User: The target is a HEAT repeat domain-containing protein from Streptomyces: MDGQQALMALIDSAWAELNGSDAGRRDLCLDTVSDVLETGRLAQDDVERTVGRLATVALSGENHAVRESALHAVCTASAHYELPYRVVEPLAAGADGFEPLLLAYVLSVLGSTRDRAALPVVERFLHHPHPEVRQEASEALTDLDRHREPTRDTTA

The starting design is a 69-residue minibinder: LAFLIRFHSYYFRRMQEYISEEEFERIYNRAKDEWERDGGPENEQVFRKYFARVLKEEGLESLIIPLRL

The predicted pose of the binder on its target:
């Protein structure tokens, strides 16, 4: 089994355990997935599939701890891989369903895509009543604006 | 700076069974002070290293593996 296959096998094992666990162990299973993502050594297709599954958990009716661990794992993936907007778009679409702290995770992830498709969602939250949401929205906007024009092509 | 709020929330929840709230806040604030002194780079993975180092200096290295720091 090569190194990428072995790492993905660890994620598959953690996912199987998550389905058989109570809430207290389910967040730990998702934290294991985050640890494997943090290696930065998974195949891109495996990362994108795993992030999609994490987003589904984050959008689910799970308790706060499980949803936070899922979003924390997506943030870990966004720090170690380039995640296309399409992979995390479900989080943007469901943004109104997150309490402020969880929404802060989502905004961080959307900014990290560096894809202007995230702008309409991020802009909605710039004046949110909770400061943690406003701060993440502002930082995400900065990340998206900086990337939208990667040094105006006037390199004279 | 917004990641600090998320970091605090996540690790406070994960560390509740190991240390008191007062001890957590002291460790967190020391890490934050040291991180700010070095320019406060806005990167969660960088801040995480400061937090882990303070844990070691406080004699709490045994928490690093279970907290995945």
């Amino acid at each position: 089994m090569d190194g990428q296959q072995a790492l993905m096998a660890l994620i598959d094992s953690a996912w199987a355990e998550l389905n058989g666990s109570d809430a207290g162990r389910r967040d730990l299973c998702l934290d294991t997935v985050s640890d494997v993502l943090e290696t930065g050594r998974l195949a891109q297709d495996d990362v994108e599939r795993t992030v999609g599954r994490l987003a589904t958990v984050a959008l689910s009716g799970e308790n706060h701890a499980v949803r936070e661990s899922a979003l924390h794992a997506v943030c870990t993936a966004s720090a170690h891989y380039e995640l296309p907007y399409r992979v995390v778009e479900p989080l943007a679409a469901g943004a109104d369903g997150f309490e402020p702290l969880l929404l802060a995770y989502v905004l961080s992830v959307l900014g990290s895509t560096r894809d202007r498709a995230a702008l309409p969602v991020v802009e909605r939250f710039l004046h949110h009543p909770h400061p943690e949401v406003r701060q993440e929205a502002s930082e995400a906007l900065t990340d998206l604006d900086r990337h939208r024009e990667p040094t105006r092509d006037t390199t004279a | 700076l917004a990641f600090l709020i998320r970091f605090h929330s996540y690790y406070f929840r994960r560390m509740q069974e190991y240390i008191s709230e007062e001890e957590f806040e002291r460790i967190y604030n020391r890490a934050k002070d040291e991180w700010e002194r070095d320019g406060g780079p806005e990167n969660e993975q960088v801040f995480r290293k400061y937090f882990a180092r303070v844990l070691k200096e406080e004699g709490l290295e045994s928490l690093i593996i279970p907290l995945r720091l």

Where does it sit?

Model: It lies across a largely helical, acidic surface. From the binder's first helix, Arg6 forms a salt bridge with target Glu136, Arg13 with Asp27 and Glu68, and Arg14 with Asp31. Binder Arg48 and Arg68 pair with target Glu38 and Asp35.

The structures and mutation effects here all come from computation, and none has been confirmed by experiment. Each mutant is built on and compared with the reference, meaning the best design so far.

User: What does L1N/R48H do?

Model: It comes out far behind in the prediction, with no reliable placement on the target. Binder Leu1 only grazes target Gln135 and Glu139, whereas Arg48, in the third helix, pairs with Glu38. Histidine is shorter and mostly neutral, so losing that salt bridge is a plausible cause, though the mutations are not separated.

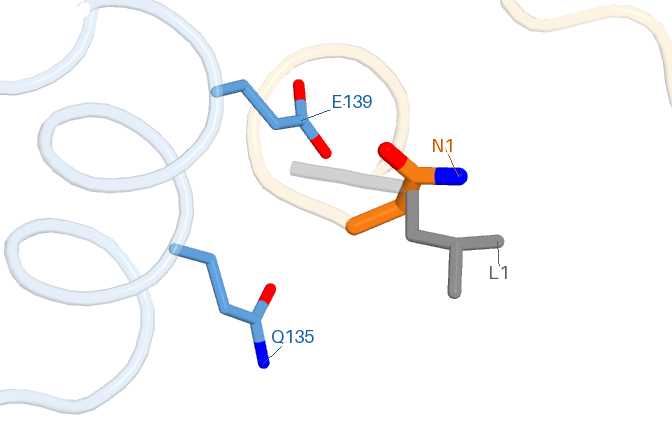
L1N is overlaid on the reference pose near target Gln135 and Glu139, with the old side chain gray, the new one orange and target residues blue. Only one of the repeated predictions is pictured each time, with dashes for its possible hydrogen bonds; the text goes by what most predictions agree on, which may be fewer bonds.

User: And A2F/E44W?

Model: This mutant falls far behind, and its position is uncertain. Binder Ala2, in the first helix, rests against target Gln135 and Glu136, while Glu44, in the third, skims His72. Large aromatic rings may fit poorly at either polar spot.

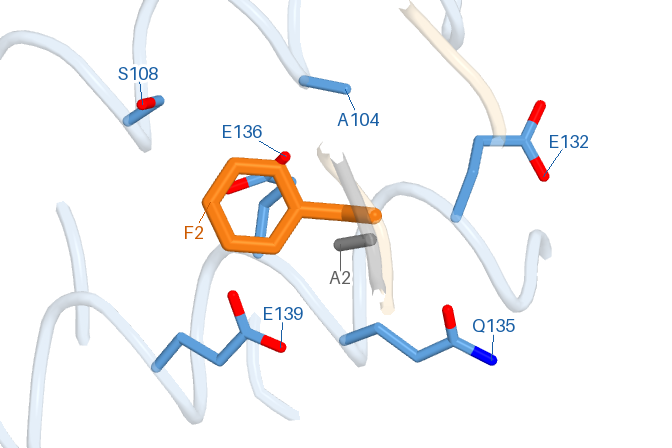
A2F is overlaid on the reference pose near target Gln135, Glu136 and Glu139.

User: What about A2E/R68N?

Model: The prediction puts it far behind, without a dependable complex. Glutamate at binder position 2 would bring negative charge beside target Glu136, and asparagine cannot replace the salt bridge from the binder's loop residue Arg68 to target Asp35. Both could suit this acidic surface poorly.

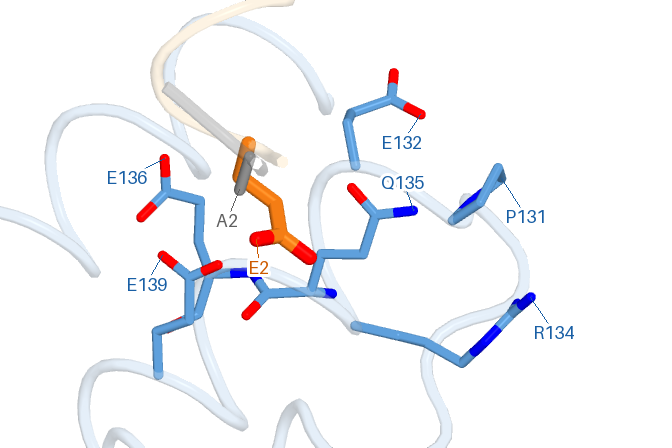
A2E is overlaid on the reference pose among target Glu132, Gln135, Glu136 and Glu139.

User: How does L1M/Y10F fare?

Model: It comes out behind. Binder Met1 stays as peripheral as leucine. In the first helix, Phe10 still lies against target Glu68 and His72, but loses Tyr10's hydrogen bonds to Asp31 and Glu68. Binder Arg13 also loses its hydrogen bonds to target Ala65 and Ser69. The missing tyrosine hydroxyl seems the likelier cause.

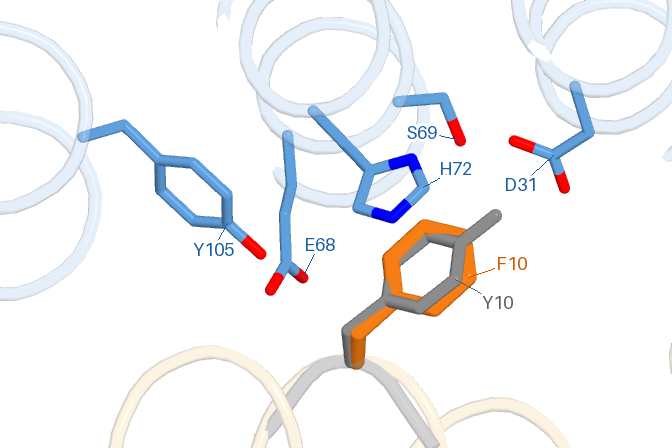
Y10F is shown with target Asp31, Glu68 and His72.

User: What happens with R6V/Y10T?

Model: It lands far behind in the prediction and finds no settled position. Besides its salt bridge, binder Arg6 lies along target Ala104 and Tyr105 and hydrogen-bonds to Ser108, while Tyr10 spans Asp31, Glu68 and His72. Valine and threonine probably cannot reach as far, and their branched side chains are less favorable in a helix.

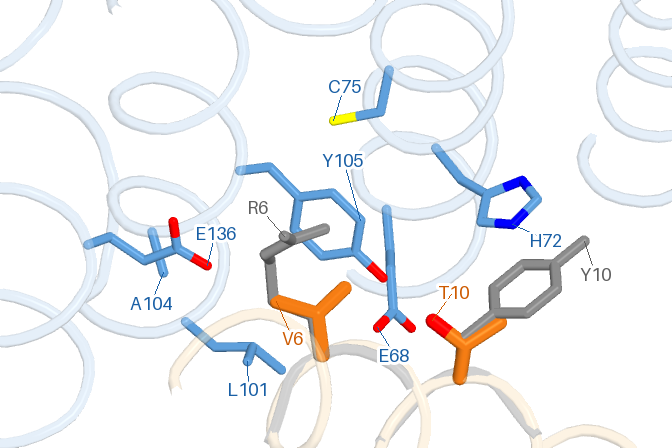
R6V/Y10T is overlaid on the reference pose near target Glu68, His72, Tyr105 and Glu136.

User: And E44D/R48Q?

Model: This pair ends up far behind, with no trustworthy structure of the complex. Aspartate shortens binder residue 44, which hardly reaches target His72 already, and glutamine removes the charge facing target Glu38. Like the R48H mutant, it suggests that this salt bridge matters, without isolating it.

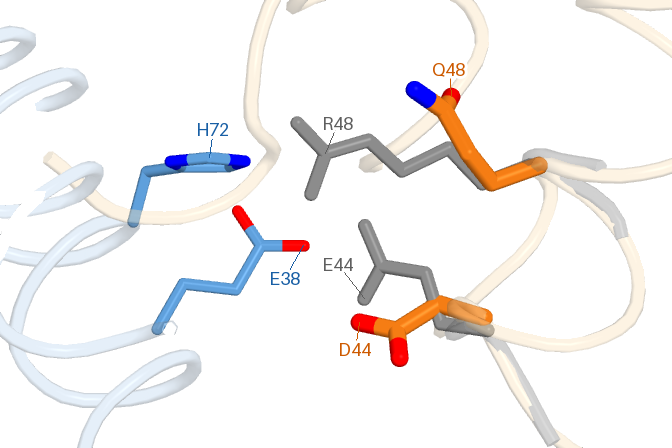
E44D/R48Q is overlaid on the reference pose beside target Glu38 and His72.

User: What does A2N/R6M do?

Model: In the prediction it comes out behind. Binder Asn2 gains hydrogen bonds to target Glu136 and the backbone of Glu132. Met6 keeps contact with target Ala104 and Tyr105 but gives up the links to Ser108 and Glu136, and binder Arg13 loses its hydrogen bond to Ala65. The new bonds apparently do not make up for arginine's charged tip.

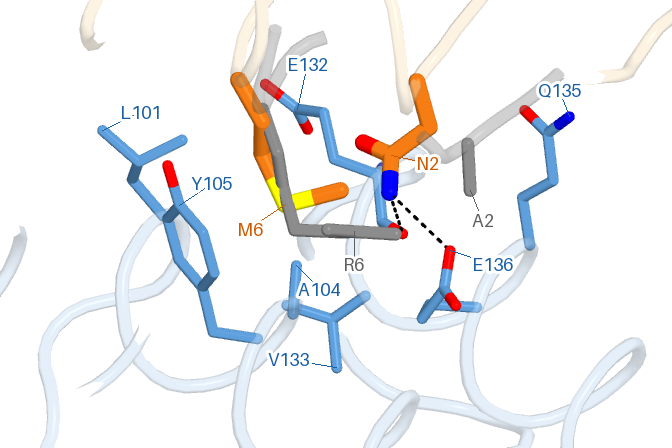
A2N/R6M is shown with target Ala104, Tyr105, Glu132 and Glu136.

User: How about R13K/R14E?

Model: It trails far behind and cannot be placed with confidence. Binder Arg13 ties together target Asp27, Ala65, Glu68 and Ser69, a network that lysine may be unable to reproduce despite its charge. R14E turns the partner of target Asp31 into a like charge. Either could account for the loss.

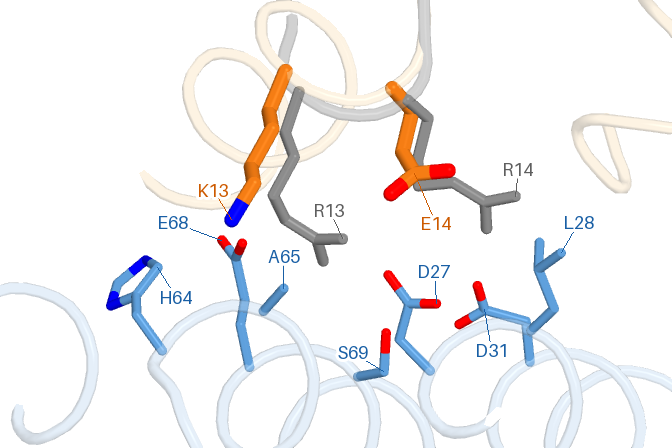
R13K/R14E is overlaid on the reference pose near target Asp27, Asp31, Glu68 and Ser69.

User: What about I5Y/W35L?

Model: It comes out ahead in the prediction and becomes the reference. In the binder's first helix, Ile5 contacts only target Glu132. Tyr5 also reaches Leu101, Ala104 and His130, and hydrogen-bonds to the Leu101 backbone. Binder residue 35, in the second helix, has no lasting target contact in either form.

Elsewhere, binder Glu42 no longer sits near the like charge of target Glu139, and binder Arg68 loses its salt bridge to Asp35. Tyrosine's fuller fit on a partly nonpolar patch may explain the gain, but W35L could contribute.

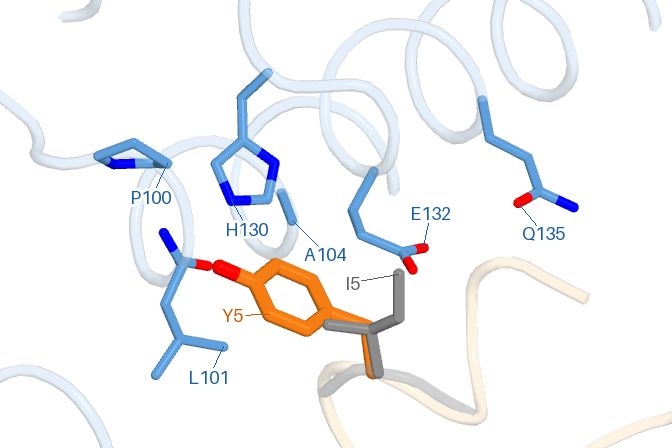
I5Y is shown with target Leu101, Ala104, His130 and Glu132.

User: And R6H/R13H?

Model: That mutant drops far behind, leaving no clear arrangement on the target. These binder arginines reach separate acidic areas, target Glu136 on one side and Asp27 and Glu68 on the other. Histidine probably lacks both the length and the charge to stand in for them.

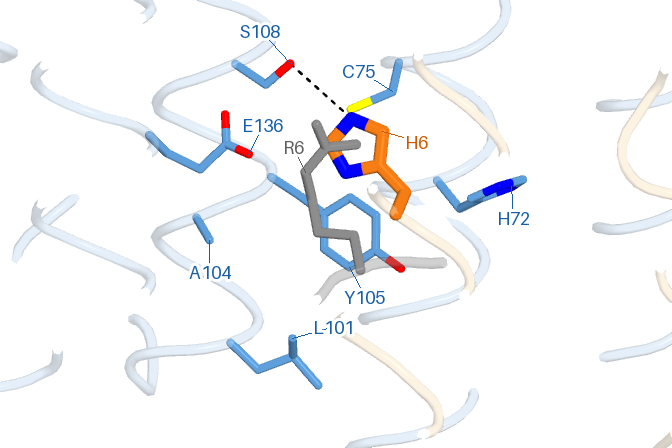
R6H is shown with target Ala104, Tyr105, Ser108 and Glu136.

User: How does L1M/P66F fare?

Model: The prediction places it ahead, so both mutations join the reference. Binder Met1 still only brushes target Gln135 and Glu139, and residue 66, in the fourth helix, makes no consistent contact before or after. Binder Arg14 gains a salt bridge to target Asp27 and a hydrogen bond to Ser69, and Tyr10 settles against Ser69, while both lose close packing with Asp31. Replacing proline might adjust the fold, but the mutated residues' own contacts do not explain the gain.

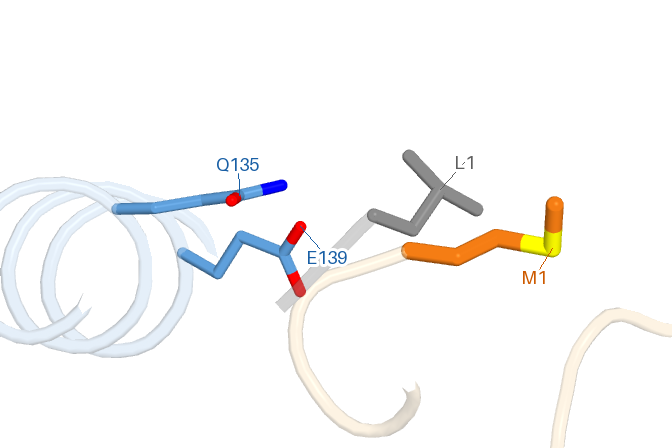
L1M is shown beside target Gln135 and Glu139.

User: What happens with M1Q/R13M?

Model: It comes out far behind, with no convincing docked position. Binder residue 1 has little contact to lose, so suspicion falls on R13M. Methionine is long but cannot form arginine's salt bridges with target Asp27 and Glu68.

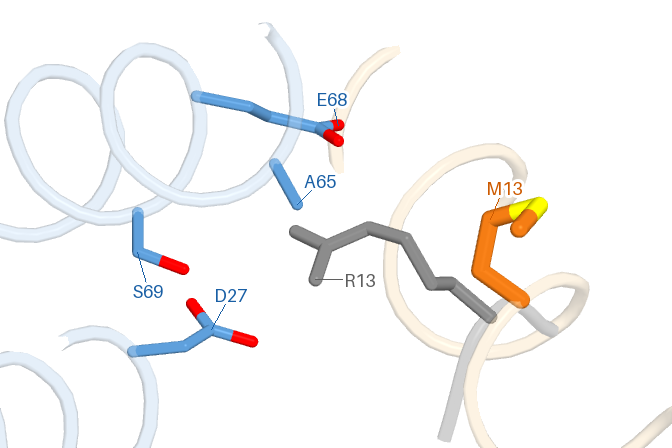
R13M is overlaid on the reference pose among target Asp27, Ala65, Glu68 and Ser69.

User: And S9P/R14G?

Model: This one is far behind in the prediction, and its placement is unresolved. Binder Ser9 hydrogen-bonds to target Glu68 and touches Leu101, while Arg14 engages Asp27, Asp31 and Ser69. Beyond removing those side chains, proline and glycine may destabilize the helix that carries most of the interface.

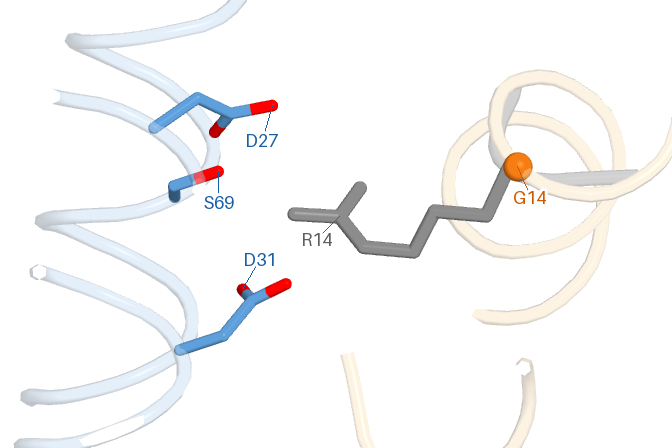
R14G is overlaid on the reference pose near target Asp27, Asp31 and Ser69.

User: What does R13Q/R48K do?

Model: It falls far behind the reference. Binder Lys48 preserves the salt bridge to target Glu38, but Gln13 makes only glancing contact with Asp27, Ala65 and Glu68. Binder Tyr10 also loses packing against target Glu68 and Ser69, and Arg14 loses its bridge to Asp27. This points to position 13, where arginine may also keep its neighbors seated.

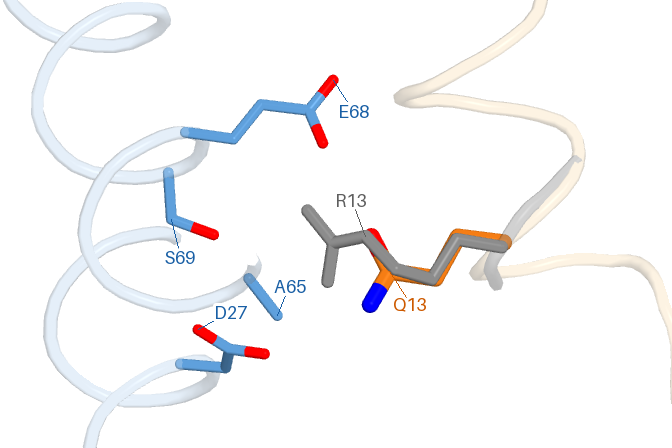
R13Q is shown with target Asp27, Ala65, Glu68 and Ser69.

User: How about R14F/E44T?

Model: The prediction leaves it far behind, without a reliable binding geometry. Phenylalanine cannot replace binder Arg14's salt bridges to target Asp27 and Asp31. In this reference, binder Glu44 hydrogen-bonds to target His72, which the shorter threonine may not reach. Both losses could matter.

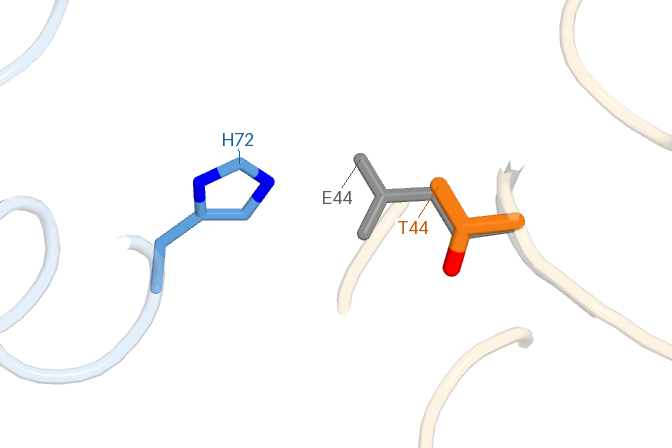
E44T is overlaid on the reference pose beside target His72.

User: And H8K/Y28L?

Model: It comes out ahead and is carried forward as the reference. Binder positions 8 and 28, in the first and second helices, have no persistent target contact before or after, so contacts offer no explanation. Added positive charge near an acidic target or altered packing within the binder are only possibilities.

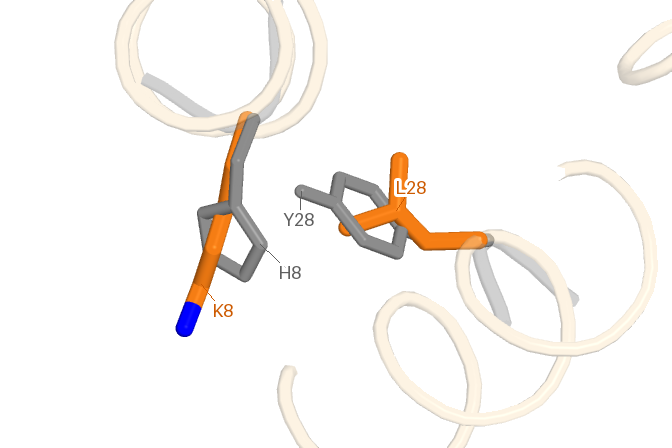
H8K/Y28L is shown with no target residue close enough to draw.

User: What about Y10F/R68T?

Model: It lands behind in the prediction. Binder Phe10 keeps the backbone hydrogen bond with target Glu68 and contact with His72, but loses the hydrogen bond to Asp31. Binder Arg68 bridges to target Asp31 and Asp35 in the reference, whereas Thr68 scarcely reaches Asp35. Both Y10F mutants trail, which fits a useful hydroxyl, though neither tests it alone.

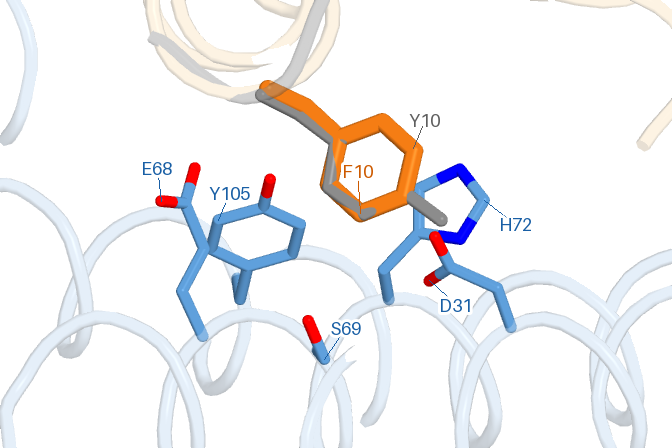
Y10F is shown among target Asp31, Glu68, Ser69 and His72.

User: Which design is best overall?

Model: The one carrying L1M/I5Y/H8K/Y28L/W35L/P66F, which comes out far ahead of the start and has a confidently predicted interface.

Its sequence is: MAFLYRFKSYYFRRMQEYISEEEFERILNRAKDELERDGGPENEQVFRKYFARVLKEEGLESLIIFLRL

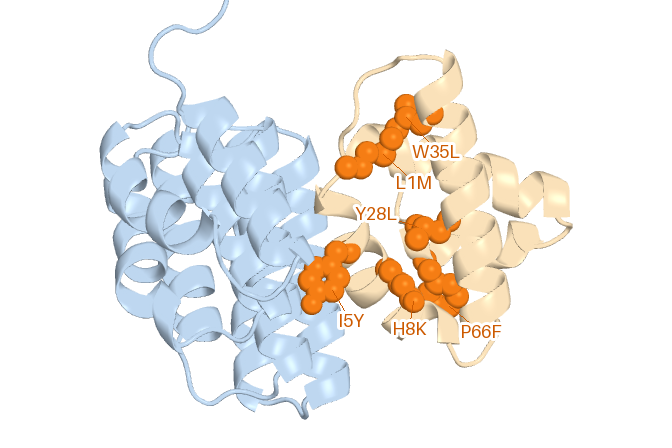
The final complex is shown with the target pale blue, the binder pale orange and the side chains that differ from the start as orange spheres.

User: What does this target want from a binder?

Model: The predictions favor a helix presenting long, positively charged side chains to the target's acids: binder Arg6 to Glu136, Arg13 to Asp27 and Glu68, and Arg14 to Asp31. On that same helix, they favor a small Ala2, Tyr5 against target Leu101, Ala104 and His130, and hydroxyl groups on Ser9 and Tyr10 for target Glu68 and Asp31. Around it, binder Glu44 hydrogen-bonds to target His72, Arg48 pairs with Glu38, and Arg68 with Asp31 and Asp35. Positions away from the interface also deserve attention, since every improved mutant changes at least one.

Because the mutations come in pairs, single-position preferences remain inferences. With that limit, the predictions argue against replacing the interface arginines, especially Arg13 and Arg14, putting bulk or negative charge at binder position 2, removing the Tyr10 hydroxyl, or introducing proline or glycine into the first helix.